# Mutating a minibinder against a Pseudoalteromonas EAL domain protein

The target is an EAL domain-containing protein from an unclassified Pseudoalteromonas, and the sequence here may be just one domain of it. Its binding site combines an exposed strand, neighboring helices and several acidic side chains.

Target sequence: MRSQVATNISGKQLLQKEFFSQLSELLEIYELIPSDIGLELTEHALIEADDELLKNLSLLQVQGVDIAIDDFGTGYSSLSYLNKLPVNTLKIDKSFVDNAPYRNNDSAIFEAIVDVAHKLDLLVIAEGVETTQHVEYCKSKNVDMLQGYSYSKPLSSQKLESFLLPSKS

Starting binder, 80 residues: QEELFEYEANGNTFRISVSDSGKLIISLRRKSSENTEEARKAFRESLEEFQEFLEKNLDSLLKALAKAKKAFEKKKADAQ

Co-folded model of the target and the binder:
């Protein structure tokens, strides 16, 4: 029903050069720096990226925007293709973290991902880290950052919620 | 990490959140493991809707982020 209304950018690529120019201008206006912004794209989203999108992502990364590949290991990406992606961080999907301490095959895959990421100068984040066992395992495998409920302190959402909910505050 | 906005359509998820360090995170998740033309079209359409939301709200999002960062820095300075 509502898909019949939006046709003004049909056939256009996400993150066009004009969008990136607007982002850069707004960052300057509000005295923000590019590292205040992060982009996270799944492996599947990046595999379908054309050369123009990859070029525009590279421009953002050079400016200092953090770009992460999310859910790595769930797609068909080759390791050589990973080297060509304009990313500086790799997030290991929860499914690899859950079983890695307990299953040799999952542990071997986890270690290989971390090793390759570090050889490509990528930071590694492990998602879904919930237990002390997961924490100790990830630390023992040189993961750079952990994400999960036990280690994240949320920024107060009240500072930003009034922005997004003008009718529901 | 706190979630500010989540849009889900056709199996794709688009999220805006703020990290513990006060960084605005824009997450684009294509859920489908299928590489059919239908799945690619669904992702593109969902992405266009999300892009329109971003374009309409980017100014306000960055303004709010800048204000929040200044408030946090003031509180830190006052605590010294």
């Amino acid at each position: 029903m509502r898909s019949q209304v939006a046709t003004n950018i049909s056939g256009k690529q996400l993150l066009q050069k004009e969008f990136f120019s607007q982002l850069s201008e707004l960052l300057e206006i509000y005295e923000l720096i590019p590292s205040d912004i992060g982009l996270e794209l799944t492996e599947h989203a990046l595999i379908e990226a054309d050369d123009e999108l990859l070029k525009n992502l590279s421009l953002l990364q050079v400016q200092g925007v953090d770009i992460a590949i999310d859910d790595f290991g769930t797609g068909y990406s080759s390791l050589s293709y990973l080297n060509k992606l304009p990313v500086n961080t790799l997030k290991i999907d929860k499914s690899f973290v859950d079983n890695a301490p307990y299953r040799n095959n999952d542990s071997a895959i986890f270690e290989a991902i971390v090793d390759v990421a570090h050889k490509l100068d990528l930071l590694v984040i492990a998602e879904g880290v919930e237990t002390t066992q997961h924490v100790e395992y990830c630390k023992s495998k040189n993961v750079d950052m952990l994400q999960g409920y036990s280690y994240s302190k949320p920024l107060s959402s009240q500072k930003l919620e009034s922005f997004l909910l003008p009718s529901k505050s | 990490q706190e979630e500010l906005f989540e849009y889900e359509a056709n199996g794709n998820t688009f999220r805006i959140s703020v990290s513990d360090s006060g960084k605005l995170i824009i997450s684009l998740r294509r859920k489908s493991s299928e590489n059919t033309e239908e799945a690619r079209k669904a992702f593109r359409e969902s992405l266009e809707e999300f892009q329109e939301f971003l374009e309409k709200n980017l100014d306000s999002l960055l303004k709010a982020l800048a204000k929040a960062k200044k408030a946090f820095e003031k509180k830190k300075a006052d605590a010294q």

The binder's third strand pairs with the target strand through G38, E40 and T42, while its helix lies across target F19, L23, L26, Y30 and L32. Each mutant is built on the best design so far, the baseline. All structures and binding effects are computed predictions, with no experimental measurements behind them.

## D20E, R29I and D59K

This mutant scores level with the baseline. On the binder strand, I29 still touches target T42 but loses arginine's salt bridges to D70 and D71. On the helix, K59 stays against target L26 and Y30 without the hydrogen bond to Y30. Loop position 20 has no stable contact either way. These polar links appear dispensable here.

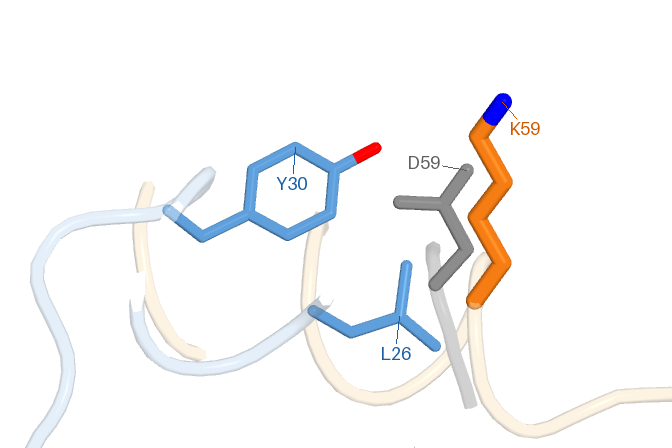
D59K beside target L26 and Y30, with the old side chain gray, the new one orange and target residues blue. The close-ups each come from a single predicted structure, whose polar contacts are dashed; the discussion ignores those that don't recur across predictions.

## E52Y, L62F and K69W

Predicted affinity decreases sharply. Binder L62 sits against target L26, Y30 and L32, and phenylalanine also reaches L23, L27 and I37. W69 stays beside target D36 but cannot keep lysine's salt bridge, while position 52 remains off the interface. Crowding at 62 or the lost charge pair could be responsible; extra contacts need not mean a better fit.

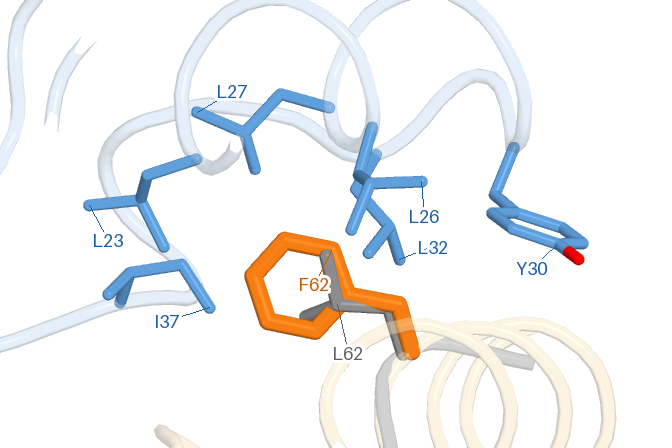
L62F among target L23, L26, L27, Y30, L32 and I37.

## S32V and E48D

The modelled interaction is essentially unchanged. Binder loop position 32 only grazes target H44 as serine or valine. On the helix, D48 makes firmer contact with target K12 than glutamate did, and binder R44 gains a salt bridge to target D50, without a net benefit.

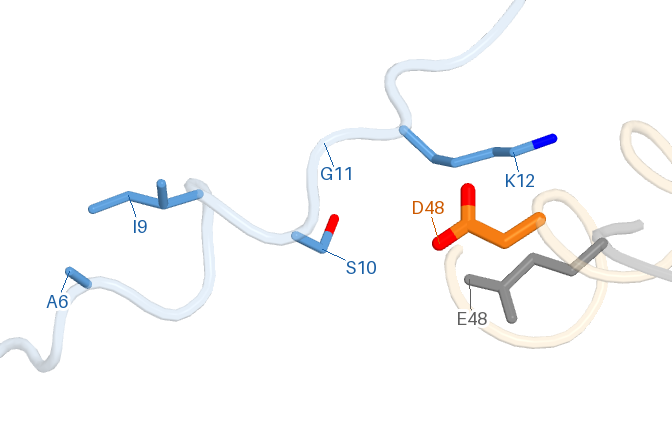
E48D near target A6, I9, S10, G11 and K12.

## R30K and L65Y

The pair scores about the same as the baseline. Binder K30 keeps the backbone hydrogen bond to target T42 and the contacts with H44, A45 and E48, but drops the E48 salt bridge. Y65 meets target L32 as leucine did, suggesting room for a ring at this helix position.

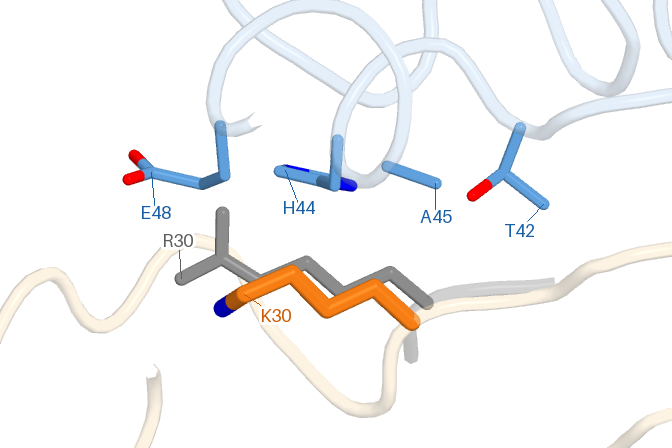
R30K with target T42, H44, A45 and E48.

## R29E, S32N and L47K

Predicted affinity holds steady, although the binder shifts. Binder E29 replaces two salt bridges with a negative charge near target D71. N32 loses the faint contact with target H44, and K47 leaves target L14, only brushing L53. Tolerating even a charge reversal suggests that position 29 contributes little through charge.

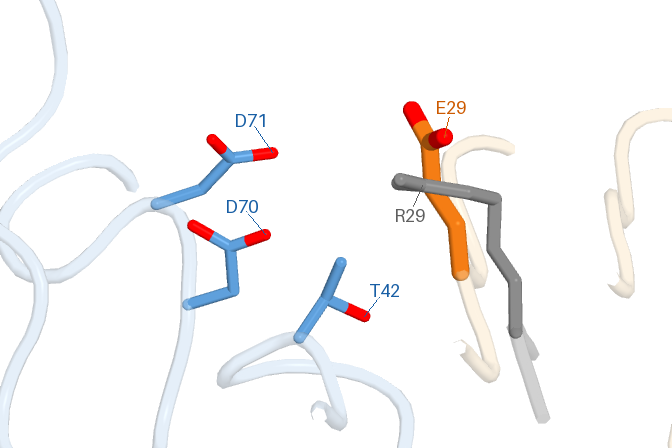
R29E facing target T42, D70 and D71.

## E2W and L65V

Here too, the score is comparable to the baseline's. Position 2, on the binder's first strand, has no lasting target contact before or after. Binder V65 still reaches target L32, so this contact seems to accept both smaller and larger side chains than leucine.

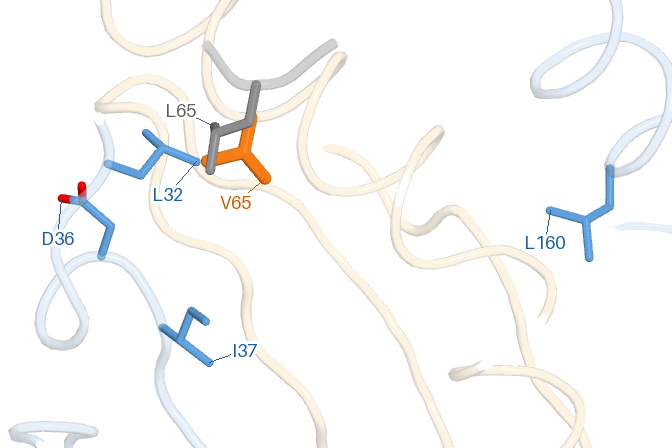
L65V near target L32, D36, I37 and L160.

## S32L and E48Q

These mutations are expected to leave affinity much as it is. Binder L32 extends from its loop to target H44 and Y76, while binder Q48 only skims target I9. The pose moves and binder L47 loses target L14, perhaps offsetting the new loop contacts.

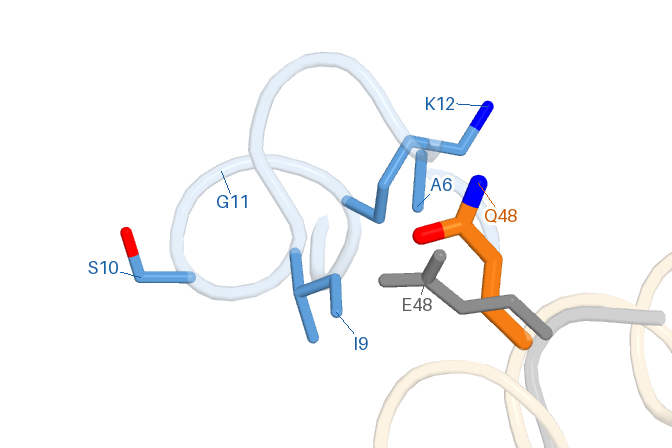
E48Q near target A6, I9, S10, G11 and K12.

## K23L and L47D

The modelled interaction gets much weaker, and the binder cannot be placed reliably. In the baseline, its K23 lies along target D36 and I37 and forms a salt bridge with D66, which leucine cannot do. L47D puts an acid where the binder helix met hydrophobic target L14. Lysine was tolerated at 47, which casts suspicion on K23L, but aspartate is also a poor helix former.

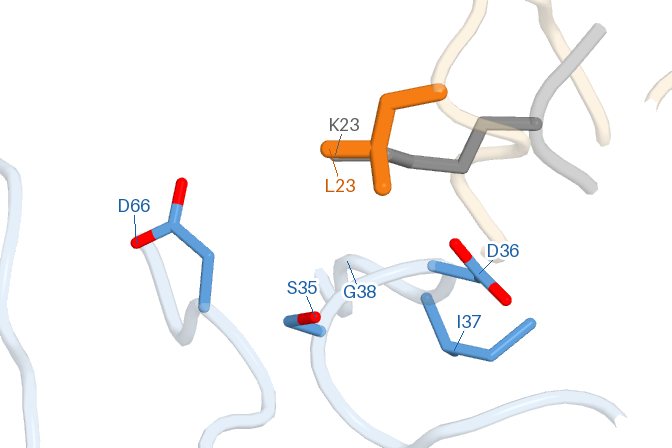
K23L with target S35, D36, I37, G38 and D66.

## L62Y, A68V and A71V

This combination scores far below the baseline and yields no dependable pose. Tyrosine may be too bulky or polar for binder L62's place among target L26, Y30 and L32. The two alanines have no consistent target contacts, but branched valines could destabilize the binder helix.

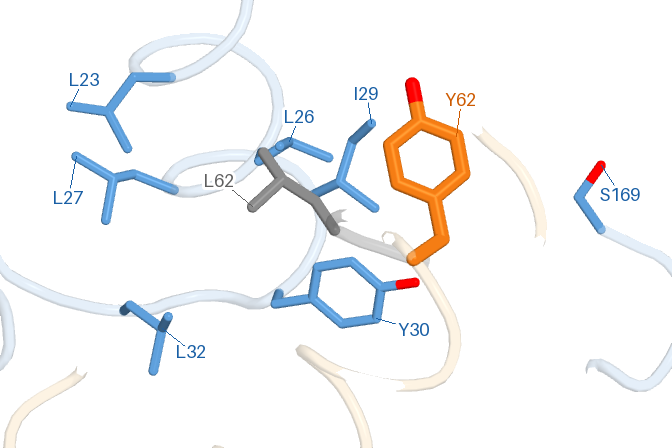
L62Y with target L23, L26, L27, Y30 and L32 among the surrounding residues.

## L28I and E38K

Predicted affinity increases, and both mutations enter the baseline. Binder I28 keeps leucine's backbone hydrogen bonds to target E40 and T42 and its contact with L41. Binder position 38, on the helix, remains off the interface. The pose shifts and binder L47 loses target L14, so the contacts do not explain the gain. Isoleucine's preference for strands, or added positive charge toward an acidic site, might contribute.

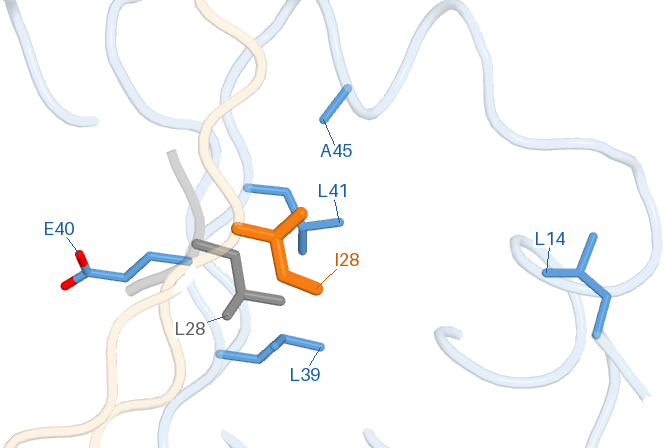
L28I beside target L14, L39, E40, L41 and A45.

## R40K and A42Q

The mutant is on a par with the new baseline. On the binder helix, K40 touches target E48 but loses the salt bridge arginine makes there, and position 42 has no regular partner. A shifted pose brings binder F5 and F53 against target L160, without improving the score.

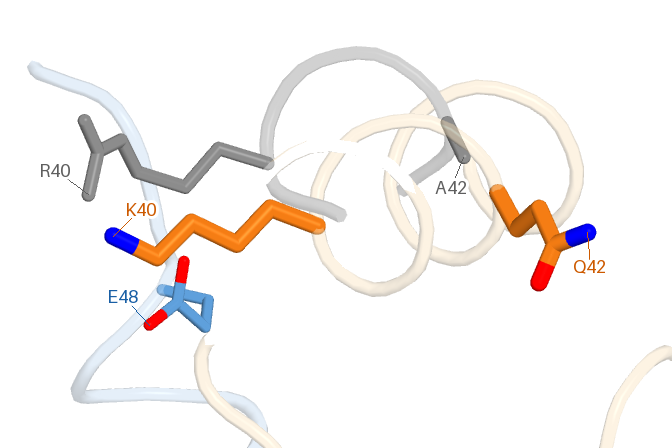
R40K and A42Q, with target E48.

## L24E, E48A and F72L

Together these are expected to reduce affinity greatly. Binder E24 keeps the backbone hydrogen bonds to target D36 and G38, but brings a negative charge near D36 and hydrophobic L32 and I37, a plausible mismatch. Binder A48 loses faint contacts with target K12 and Q13, and position 72 stays off the interface. The pose also shifts, breaking binder R40's salt bridge to target E48.

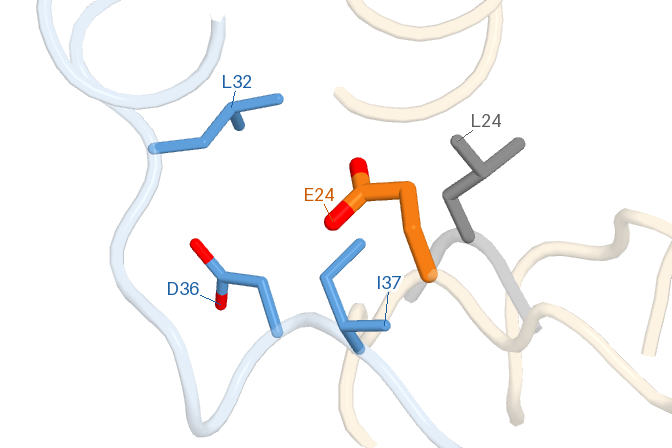
L24E near target L32, D36 and I37, with the old binder laid onto the new pose.

## N35Y, E52L and K75R

This mutant is superior by the score, and all three mutations are carried forward. In the binder loop, N35 only just reaches target E48, whereas tyrosine rests against it, possibly covering the glutamate's nonpolar stem. Helix positions 52 and 75 make no stable target contacts. Y35 offers the most visible explanation, but it is not tested alone.

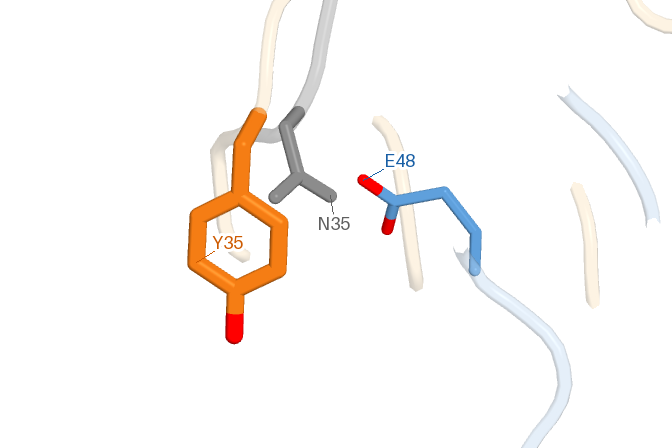
N35Y next to target E48.

## I26Y, R44K and L47Y

A large decrease in predicted affinity follows. Binder Y26 retains the backbone bonds to target G38 and E40 and the contact with L39, while Y47 presses more firmly against target L53. Binder K44 gains a salt bridge to target D50 but approaches positively charged K12. That repulsion, or two bulky rings shifting the pose, may outweigh the gains.

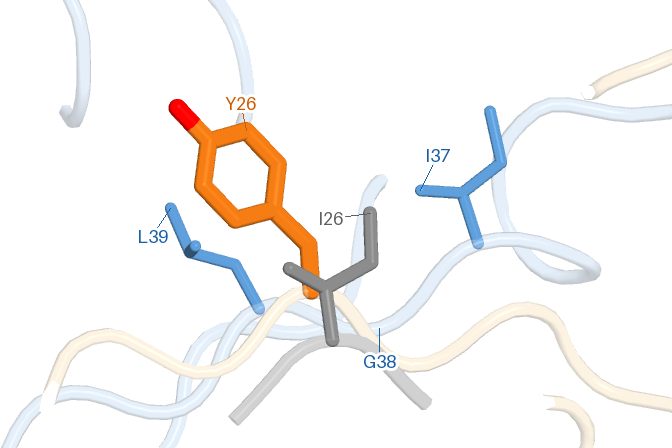
I26Y alongside target I37, G38 and L39.

## L24F, R29A and L62S

The result is far inferior by the score. Binder S62 keeps contact with target Y30, adding a backbone hydrogen bond, but loses L26, L27 and L32. As the pose shifts, binder L58 loses target Q22 and L23. Binder F24 gains target L32 and I37, while A29 gives up the D70 and D71 salt bridges. Earlier mutants tolerated losing those bridges, so lost helix packing is the likelier cause, though F24 may contribute.

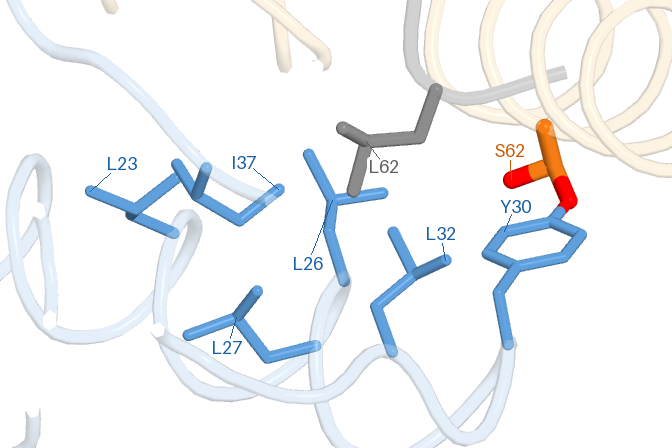
L62S among target L23, L26, L27, Y30, L32 and I37.

## I25Y, I28T and L62Y

The modelled interaction becomes far weaker, leaving no trustworthy pose to inspect. Binder I25 and I28 had contacted target E40 and L41, respectively; tyrosine adds bulk at one, and threonine removes hydrophobic surface at the other. L62Y again puts a polar ring into the helix's hydrophobic contact. Any of these could be disruptive.

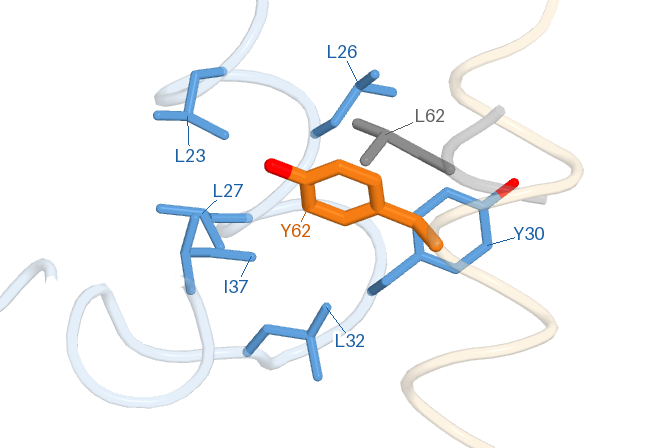
L62Y with target L23, L26, L27, Y30, L32 and I37.

## The final design

The best design carries L28I, N35Y, E38K, E52L and K75R. It scores far above the start, with a confidently predicted interface.

Final sequence: QEELFEYEANGNTFRISVSDSGKLIISIRRKSSEYTEKARKAFRESLEEFQLFLEKNLDSLLKALAKAKKAFEKRKADAQ

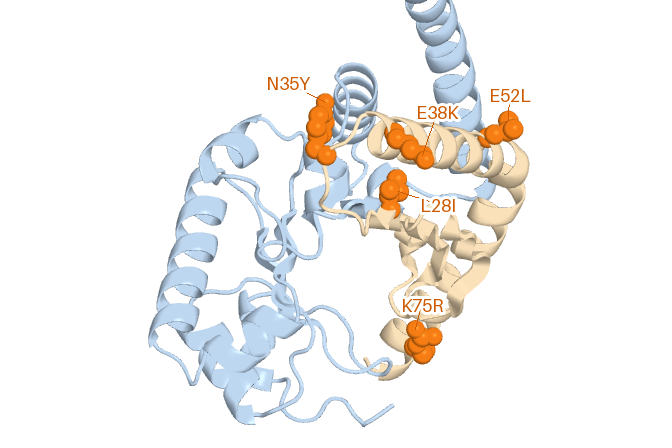
The final complex, with the target pale blue, the binder pale orange and side chains that differ from the start as orange spheres.

## What this target wants

The predictions favor a binder strand paired with the target's exposed edge. Binder L24, I26 and I28 supply backbone hydrogen bonds to target D36, G38, E40 and T42, and the best design keeps aliphatic side chains at all three. Mutants with an acid or ring at 24, a ring at 26 or threonine at 28 fare poorly.

On the helix, the predictions favor leucine at binder 62, which joins L58 in covering the target patch of F19, L23, L26, L27, Y30 and L32. Every mutant with a ring or serine at 62 scores far lower, although each carries other mutations. Binder 65 accepts leucine, valine or tyrosine.

Binder K23 and K69, paired with target D66 and D36, look worth keeping, while the salt bridges from R29, R30 and R40 appear more negotiable. Tyrosine at binder 35, against target E48, belongs to a favored combination. Avoid adding bulk to the central contacts merely to touch more of the target.